The target was a phage protein, or possibly one domain of it, and the binder was an antibody Fv.

Target sequence: MKRNRLSEVEKAVLATLKKGCANATTGGEIATITGYAPRLISSAISNLVIRHGVPIIGARVGIRNGYYIAETREELLEGLVSLKNQVKNEQKRLDVLMSIEDVTAYEKTLERG

Starting design: VH: QVQLQQSDAELVKPGASVKISCKASGYDITDYFIHWAKQKPEQGLEWIGYIEPEEGKTKYNEKFKGKATLTADKSSSTAYMQLNSLTSEDSAVYFCKRGIPSHWGQGTTLTVSS VL: DIQMTQSPASLSVSVGETVTITCRASENKGYLLAWYQQKQGKSPQLLVYAANILHDGVPSRFSGSGSGTQYSLKINSLQSEDFGSYYCQHIGSDNHTFGGGTRLEIK

In silico complex, binder last:
């Protein structure tokens, strides 16, 4: 059985997170506690999810502002609604940009000076 | 290697101000907060506050508001702590350290003597 | 503000013994607890962070435990280089409070 190795930054960030949406830890609290710059924290959270499978949810829908570890699949799915919508919107933007053949074509359709 | 090199010991008179430096090497100072702590002889440690060097955000232990001012110069990779209106109660060793995992400076001894 | 009560304040023990140092937080409002070792005339050195994560290079005879308001540092099979002072630090969003320290002396 193989075990994922966490970096010291990842271990420290993970230690600041609690289970359940009611126990979210804000990015500012994580920064204050660990002493890491915000971008280092964002990178660590991304790696914890993508490389290590930790079910970290950002509270994007206004229930709690911050990060928490989901305890159940229902809590995980509830927490993913905002992320799903963000991905959808970014995919729409990418699809439009990829379809552009003439990068100046918009100039003909916009009424400007 | 991560290293925090502090300025030399200071002997000053009551009422003066002092500025202690903490030069970081071996890492990008903007990746970590710099904390400061006070230790009086044969006593414990007290947390003074921190500075985030990228944008200069600070937080102070309430006990040290008005006493200590924290600054950083990211171009020289150096954090500073200024102590004002010195009294004999400010005589101590002062340490800088970065966040977890902690690395500590060697300490700067401040002696306030009339 | 969170108060940290560290005990014992001092301890006289022999090489080979097992030692436990404790810290009690007045409230459960912190996220991390760290343990430091400080030799006389030197800077503190990190031993344990996040209550139970051993810092790289620290001998495995050191271990941390606890959660909430109660935390312990355990030193198994004490070695001569382990004598010195030990401090806990409760790391919260508002304050980063140190314990009063434990002086560990050779008997």
């Amino acid at each position: 059985m193989k075990r994922n190795r966490l970096s010291e930054v990842e271990k420290a960030v993970l230690a600041t997170l609690k289970k359940g949406c009611a126990n979210a830890t804000t990015g500012g609290e994580i920064a204050t506690i660990t002493g890491y710059a915000p971008r280092l924290i964002s990178s660590a959270i991304s790696n914890l999810v993508i490389r290590h499978g930790v079910p970290i949810i950002g509270a994007r829908v206004g229930i709690r502002n911050g990060y928490y570890i989901a305890e159940t699949r229902e809590e995980l799915l509830e927490g993913l609604v905002s992320l799903k919508n963000q991905v959808k919107n970014e995919q729409k933007r990418l699809d439009v940009l990829m379809s552009i053949e003439d990068v100046t074509a918009y100039e003909k359709t916009l009424e400007r000076g | 290697q991560v290293q925090l090199q502090q300025s030399d010991a200071e002997l000053v008179k009551p009422g003066a101000s002092v500025k202690i430096s903490c030069k970081a090497s071996g890492y990008d100072i903007t990746d970590y907060f710099i904390h400061w702590a006070k230790q009086k002889p044969e006593q414990g440690l007290e947390w003074i506050g921190y500075i985030e060097p990228e944008e200069g955000k600070t937080k102070y232990n309430e006990k040290f508001k008005g006493k200590a001012t924290l600054t950083a110069d990211k171009s020289s990779s150096t954090a500073y702590m200024q102590l004002n209106s010195l009294t004999s109660e400010d005589s101590a060793v002062y340490f800088c350290k970065r966040g977890i995992p902690s690395h500590w400076g060697q300490g700067t001894t401040l002696t306030v003597s009339s | 503000d969170i108060q940290m009560t560290q005990s014992p304040a001092s301890l006289s023990v022999s090489v080979g013994e097992t030692v436990t140092i404790t810290c009690r937080a007045s409230e459960n409002k912190g996220y991390l607890l760290a343990w430091y070792q400080q030799k006389q005339g030197k800077s503190p050195q990190l031993l344990v962070y996040a209550a139970n994560i051993l810092h790289d290079g620290v001998p495995s005879r050191f271990s941390g435990s606890g959660s909430g308001t109660q935390y312990s540092l355990k030193i198994n099979s004490l070695q001569s280089e382990d004598f010195g002072s030990y401090y806990c630090q409760h790391i919260g969003s508002d304050n980063h409070t140190f314990g009063g320290g434990t002086r560990l002396e050779i008997k």

The site combined a helical stretch from target E8 to T16 with a second region from E29 to L40, where a loop containing G35, Y36 and A37 joined helical segments. The heavy chain initially lay mainly along this second region, while the light chain covered the first and reached I33. All structures and binding outcomes here came from computation, and none was measured. Numbering runs sequentially along each chain rather than following an antibody convention.

## Step 1: Aromatics in CDR-H1

Heavy-chain Y32V and F33K together were predicted to destabilize the complex severely. Originally, Y32 rested against target Y36, while F33 covered target A31 and G35 and made a backbone hydrogen bond with G35. The variant had no reliable pose. Stripping both rings from this uncharged patch may have cost too much packing, but neither mutation could be blamed individually.

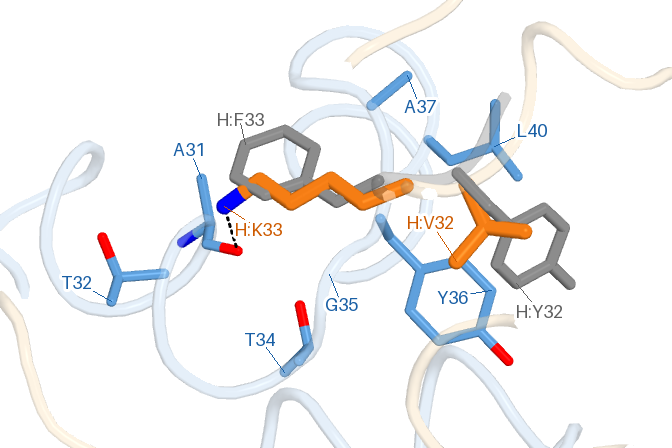
Heavy-chain Y32V and F33K near target A31, G35 and Y36, with old side chains gray, new ones orange and target residues blue. Here and below, any dashes link polar atoms that lie close in one sampled model; the text follows the consensus of the predictions, so the two can differ.

## Step 2: CDR-H3 beside the target loop

Heavy-chain G99A and I100L were predicted to be strongly beneficial, and this design became the current lead. G99 had only grazed target T34 and G35, whereas alanine packed against G35. L100 kept the backbone hydrogen bond to target Y36 but lost the one to T34, and heavy-chain Y50 lost its bond to target T32. Since hydrogen bonding declined, a closer nonpolar fit was a plausible explanation, although the credit belonged to the pair.

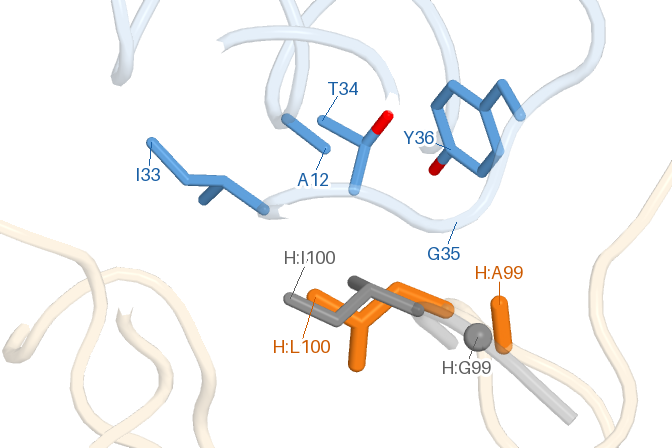
Heavy-chain G99A and I100L beside target T34, G35 and Y36.

## Step 3: CDR-L2 and CDR-L3

Light-chain L54V with S93A was predicted to be neutral, so the current lead stood. Position 54 remained marginal to target E8. Alanine at 93 settled against target I33, which serine had only brushed, but this small nonpolar contact brought no evident gain.

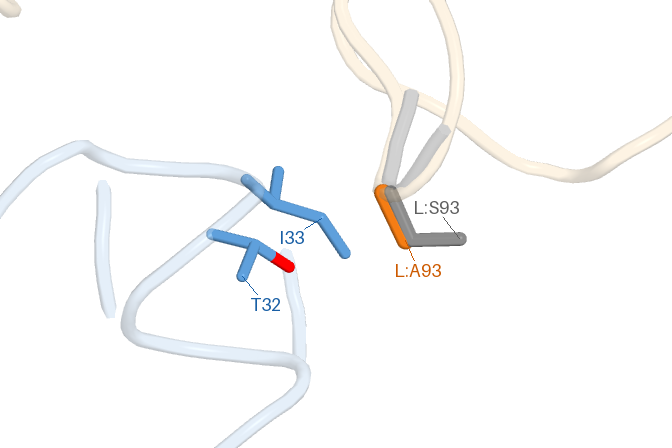
Light-chain S93A near target T32 and I33.

## Step 4: Acidic side chains

The prediction for heavy-chain D28E plus light-chain G30D was also neutral, and neither was kept. E28 lost the faint contact that aspartate had with target R39. D30 reached target K18, which glycine had not, but formed no salt bridge. Nearby opposite charges evidently did not guarantee a useful pairing.

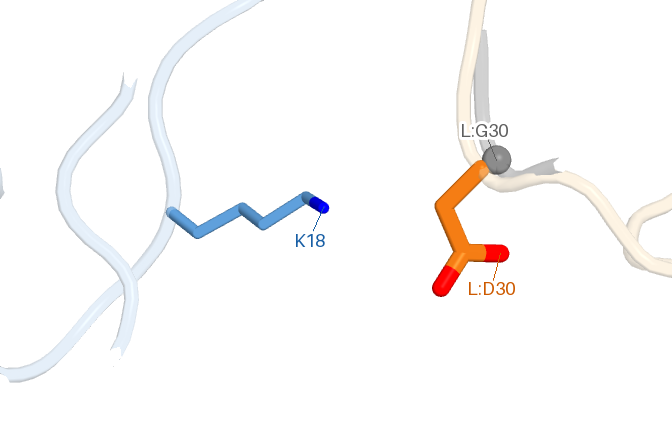
Light-chain G30D beside target K18.

## Step 5: Facing R39 and K11

Heavy-chain D31T and light-chain I53Q were predicted to be neutral together, leaving the current lead in place. T31 preserved the backbone bond with target A37, traded the salt bridge to R39 for a hydrogen bond, and packed against L40. Q53 stayed against target K11 and added a hydrogen bond to it. Elsewhere, light-chain S93 gained contact with target I33, while light-chain Y49 lost its bond to E8. These exchanges may have roughly balanced.

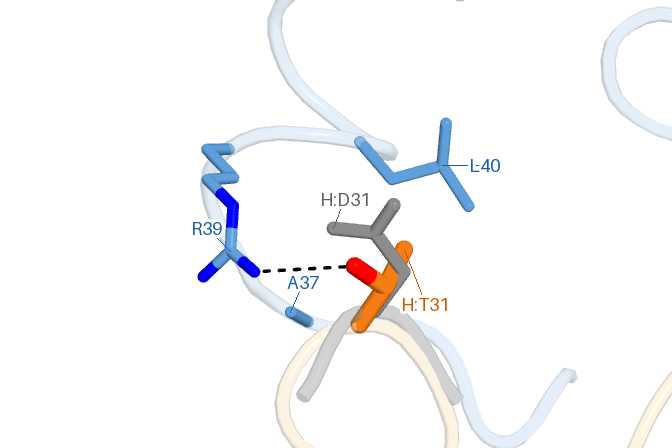
Heavy-chain D31T near target A37, R39 and L40.

## Step 6: Two alanines

Combining heavy-chain A99K with light-chain A50V was predicted to be highly deleterious, and the pair was discarded. A99 had sat against target G35, and A50 had lightly touched target A15. No trustworthy pose emerged afterward. A long, charged lysine might not fit where a methyl group met the loop, though the bulkier valine could also have interfered.

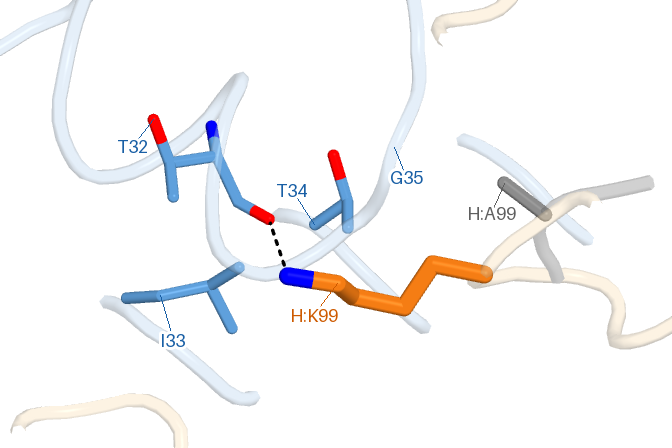
Heavy-chain A99K near target I33, T34 and G35.

## Step 7: Heavy-chain positions 31 and 33

Heavy-chain D31R and F33V were predicted to destabilize the complex greatly and were dropped. The variant could not be placed with confidence, so only the old contacts offered clues. Arginine put a positive charge where aspartate had paired with target R39, and valine removed the ring covering target A31 and G35. Repulsion, lost packing or both could have been responsible.

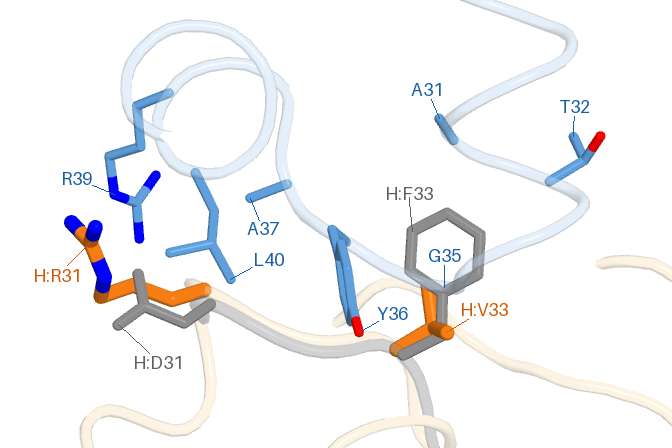
Heavy-chain D31R and F33V, laid onto the earlier design's pose, near target A31, G35 and R39.

## Step 8: A tyrosine hydroxyl

Heavy-chain Y32F with light-chain L54M was predicted to leave stability about unchanged, and the current lead was retained. Phenylalanine lay against target Y36 and L40 just as tyrosine had, suggesting that the hydroxyl was dispensable. M54 stayed at the fringe of target E8, like leucine and valine before it.

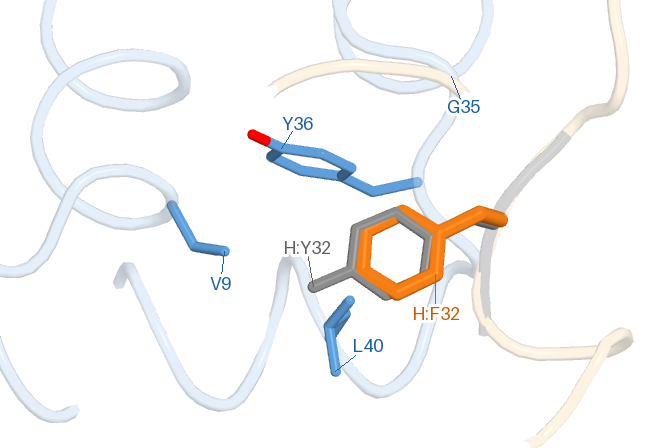
Heavy-chain Y32F beside target Y36 and L40.

## Step 9: CDR-H1 and CDR-L2

Heavy-chain F33T and light-chain H55R were predicted to be deleterious, so neither was carried forward. T33 kept its packing and backbone bond with target G35 and added a side-chain bond to that backbone, but no longer covered A31. R55 scarcely reached target E8, to which histidine had been hydrogen-bonded, and light-chain Y49 lost its E8 bond too. The added polar contact apparently could not offset these losses.

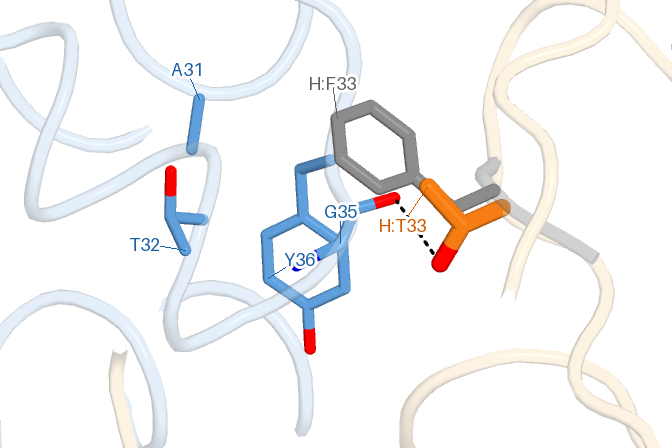
Heavy-chain F33T near target A31 and G35.

## Step 10: Shorter side chains

A large destabilization was predicted for heavy-chain D31G with light-chain Y49T, and the pair was rejected. G31 held the backbone bond with target A37 but had no side chain to engage R39. At framework position 49, threonine lost tyrosine's hydrogen bond to target E8 and its packing against E8 and K11. Light-chain D56 also came away from E8. Weakening both parts of the site at once probably accounted for the drop.

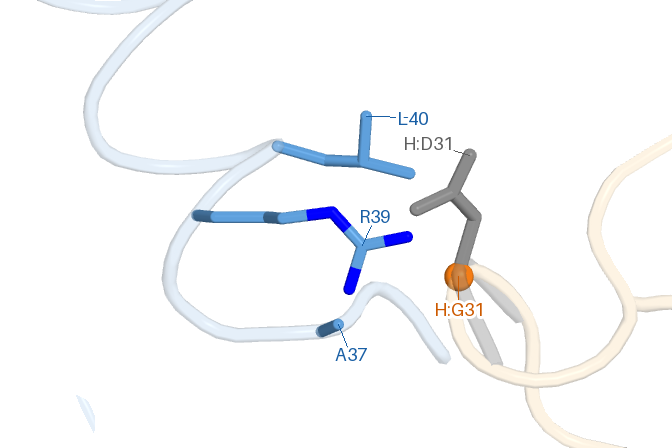
Heavy-chain D31G near target A37, R39 and L40.

## Step 11: Both CDR3 loops

Heavy-chain P101G and light-chain S93V were predicted to stabilize the complex, and the variant became the current lead. Glycine gave up proline's contact with target E8, while valine packed against target E29 and I33, extending further across the site than alanine had.

Elsewhere, heavy-chain D31 gained packing with target L40, as did A99 with Y36, and heavy-chain Y50 recovered its bond to T32. Hydrogen bonds from heavy-chain L100 to target Y36 and from light-chain Y49 to E8 disappeared. Valine's added surface, a more flexible CDR-H3 or both may have allowed a better fit.

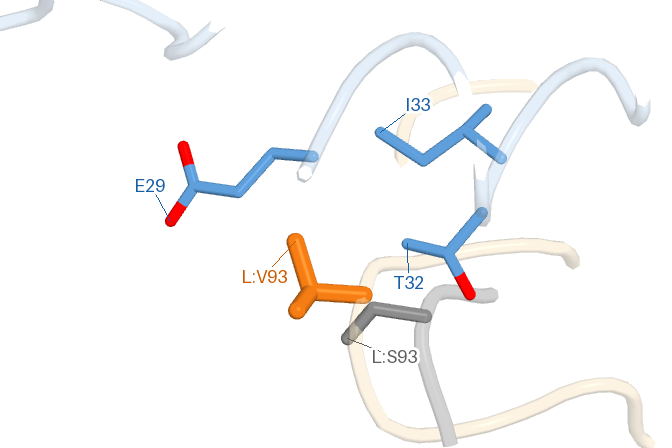
Light-chain S93V near target E29, T32 and I33.

## Step 12: Along the target helix

Light-chain L32F and H55R were predicted to be neutral against the new lead and were not adopted. F32 added target A12 to leucine's contacts with A15, T16 and I33, while R55 again lost the bond to E8. Light-chain D56 gained a salt bridge with target K11, and light-chain Y31 lost contact with T16. Gains and losses may have canceled.

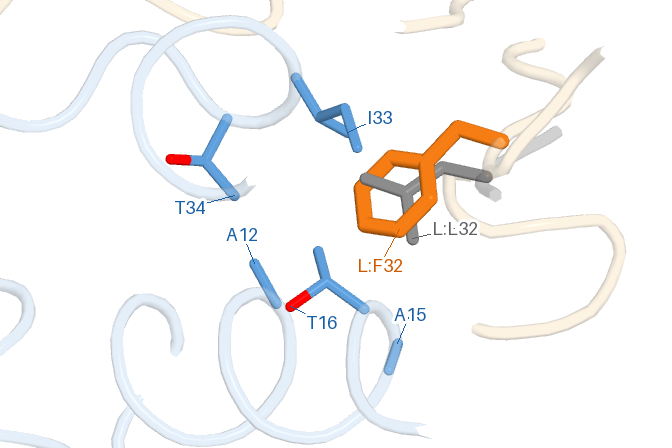
Light-chain L32F near target A12, A15, T16 and I33.

## Step 13: Two histidines

For light-chain H55R with H96F, the predicted effect was again neutral, and the current lead stayed. R55 made no lasting target contact. F96 packed against target T32, which histidine had only skimmed, and heavy-chain F33 also met T32, while heavy-chain Y50 lost its bond there. With H55R now tolerated in two pairings, F33T looked the likelier cause of the loss in step 9, although the lead had since changed.

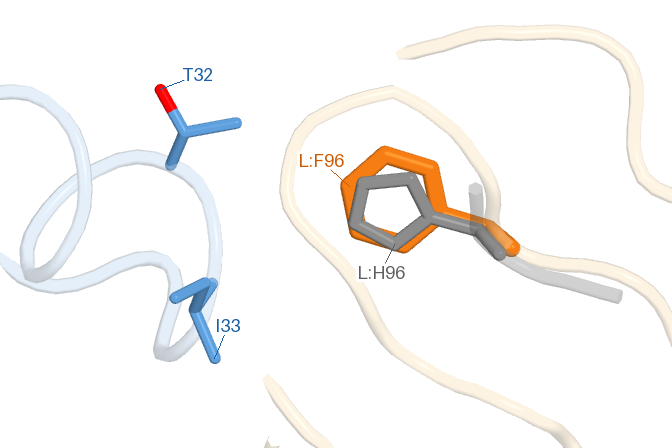
Light-chain H96F beside target T32 and I33.

## Step 14: Around I33

Light-chain Y31N and I91H were predicted to be neutral overall and were set aside. N31 lost tyrosine's contacts with target T16, K18, T25 and I33, and H91 replaced packing against I33 with a hydrogen bond to its backbone. Light-chain L32 left target A15 and T16, and light-chain Y49 left K11. Meanwhile, Y49 regained its bond to target E8 and light-chain D56 formed a salt bridge with K11. The contacts did not clearly explain why so much lost packing was tolerated.

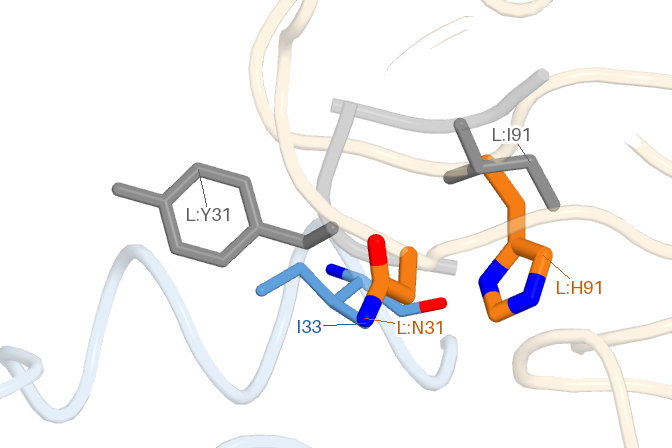
Light-chain Y31N and I91H near target I33, with the old binder laid onto the new pose.

## Step 15: Peripheral CDR3 positions

Heavy-chain S102E plus light-chain G92S was predicted to be neutral, and the current lead held. Position 102 had no persistent target contact with either residue, and position 92 only brushed target I33. Heavy-chain T30 lost a backbone hydrogen bond to target R39 without evident cost.

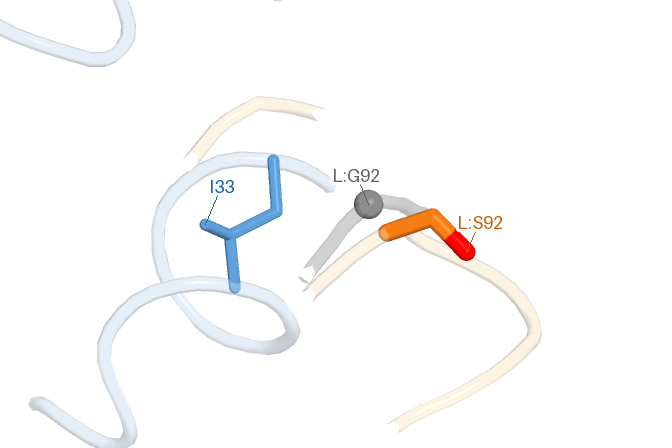
Light-chain G92S beside target I33.

## What the predictions favored

The best design came from step 11 and carried heavy-chain G99A, I100L and P101G with light-chain S93V. It was predicted to be far more stable in complex than the start, with a confidently modelled interface.

Final design: VH: QVQLQQSDAELVKPGASVKISCKASGYDITDYFIHWAKQKPEQGLEWIGYIEPEEGKTKYNEKFKGKATLTADKSSSTAYMQLNSLTSEDSAVYFCKRALGSHWGQGTTLTVSS VL: DIQMTQSPASLSVSVGETVTITCRASENKGYLLAWYQQKQGKSPQLLVYAANILHDGVPSRFSGSGSGTQYSLKINSLQSEDFGSYYCQHIGVDNHTFGGGTRLEIK

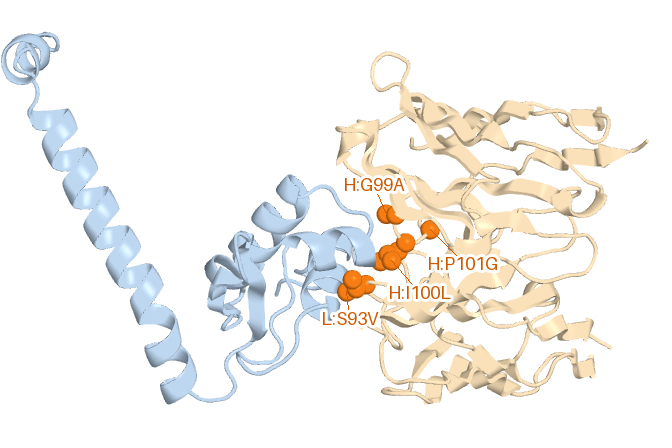
The final complex, with the target pale blue, the binder pale orange and side chains that differ from the start as orange spheres.

The predictions favored close nonpolar packing on the target's T34–Y36 stretch, with alanine at heavy-chain 99, leucine at 100, and aromatic rings at 32 and 33. Heavy-chain 31 suited a side chain able to bond with target R39, either aspartate or threonine. On the light chain, the favored arrangement had Y49 against target E8, K11 and A12, and valine at 93 against E29 and I33, the latter introduced alongside heavy-chain G101.

The predictions argued against replacing heavy-chain F33, putting lysine at heavy-chain 99 or arginine or glycine at 31, and shortening light-chain Y49, though each was tested only with a second mutation. Changes at the margins, such as light-chain 54 and 92 or heavy-chain 28 and 102, offered no predicted gain.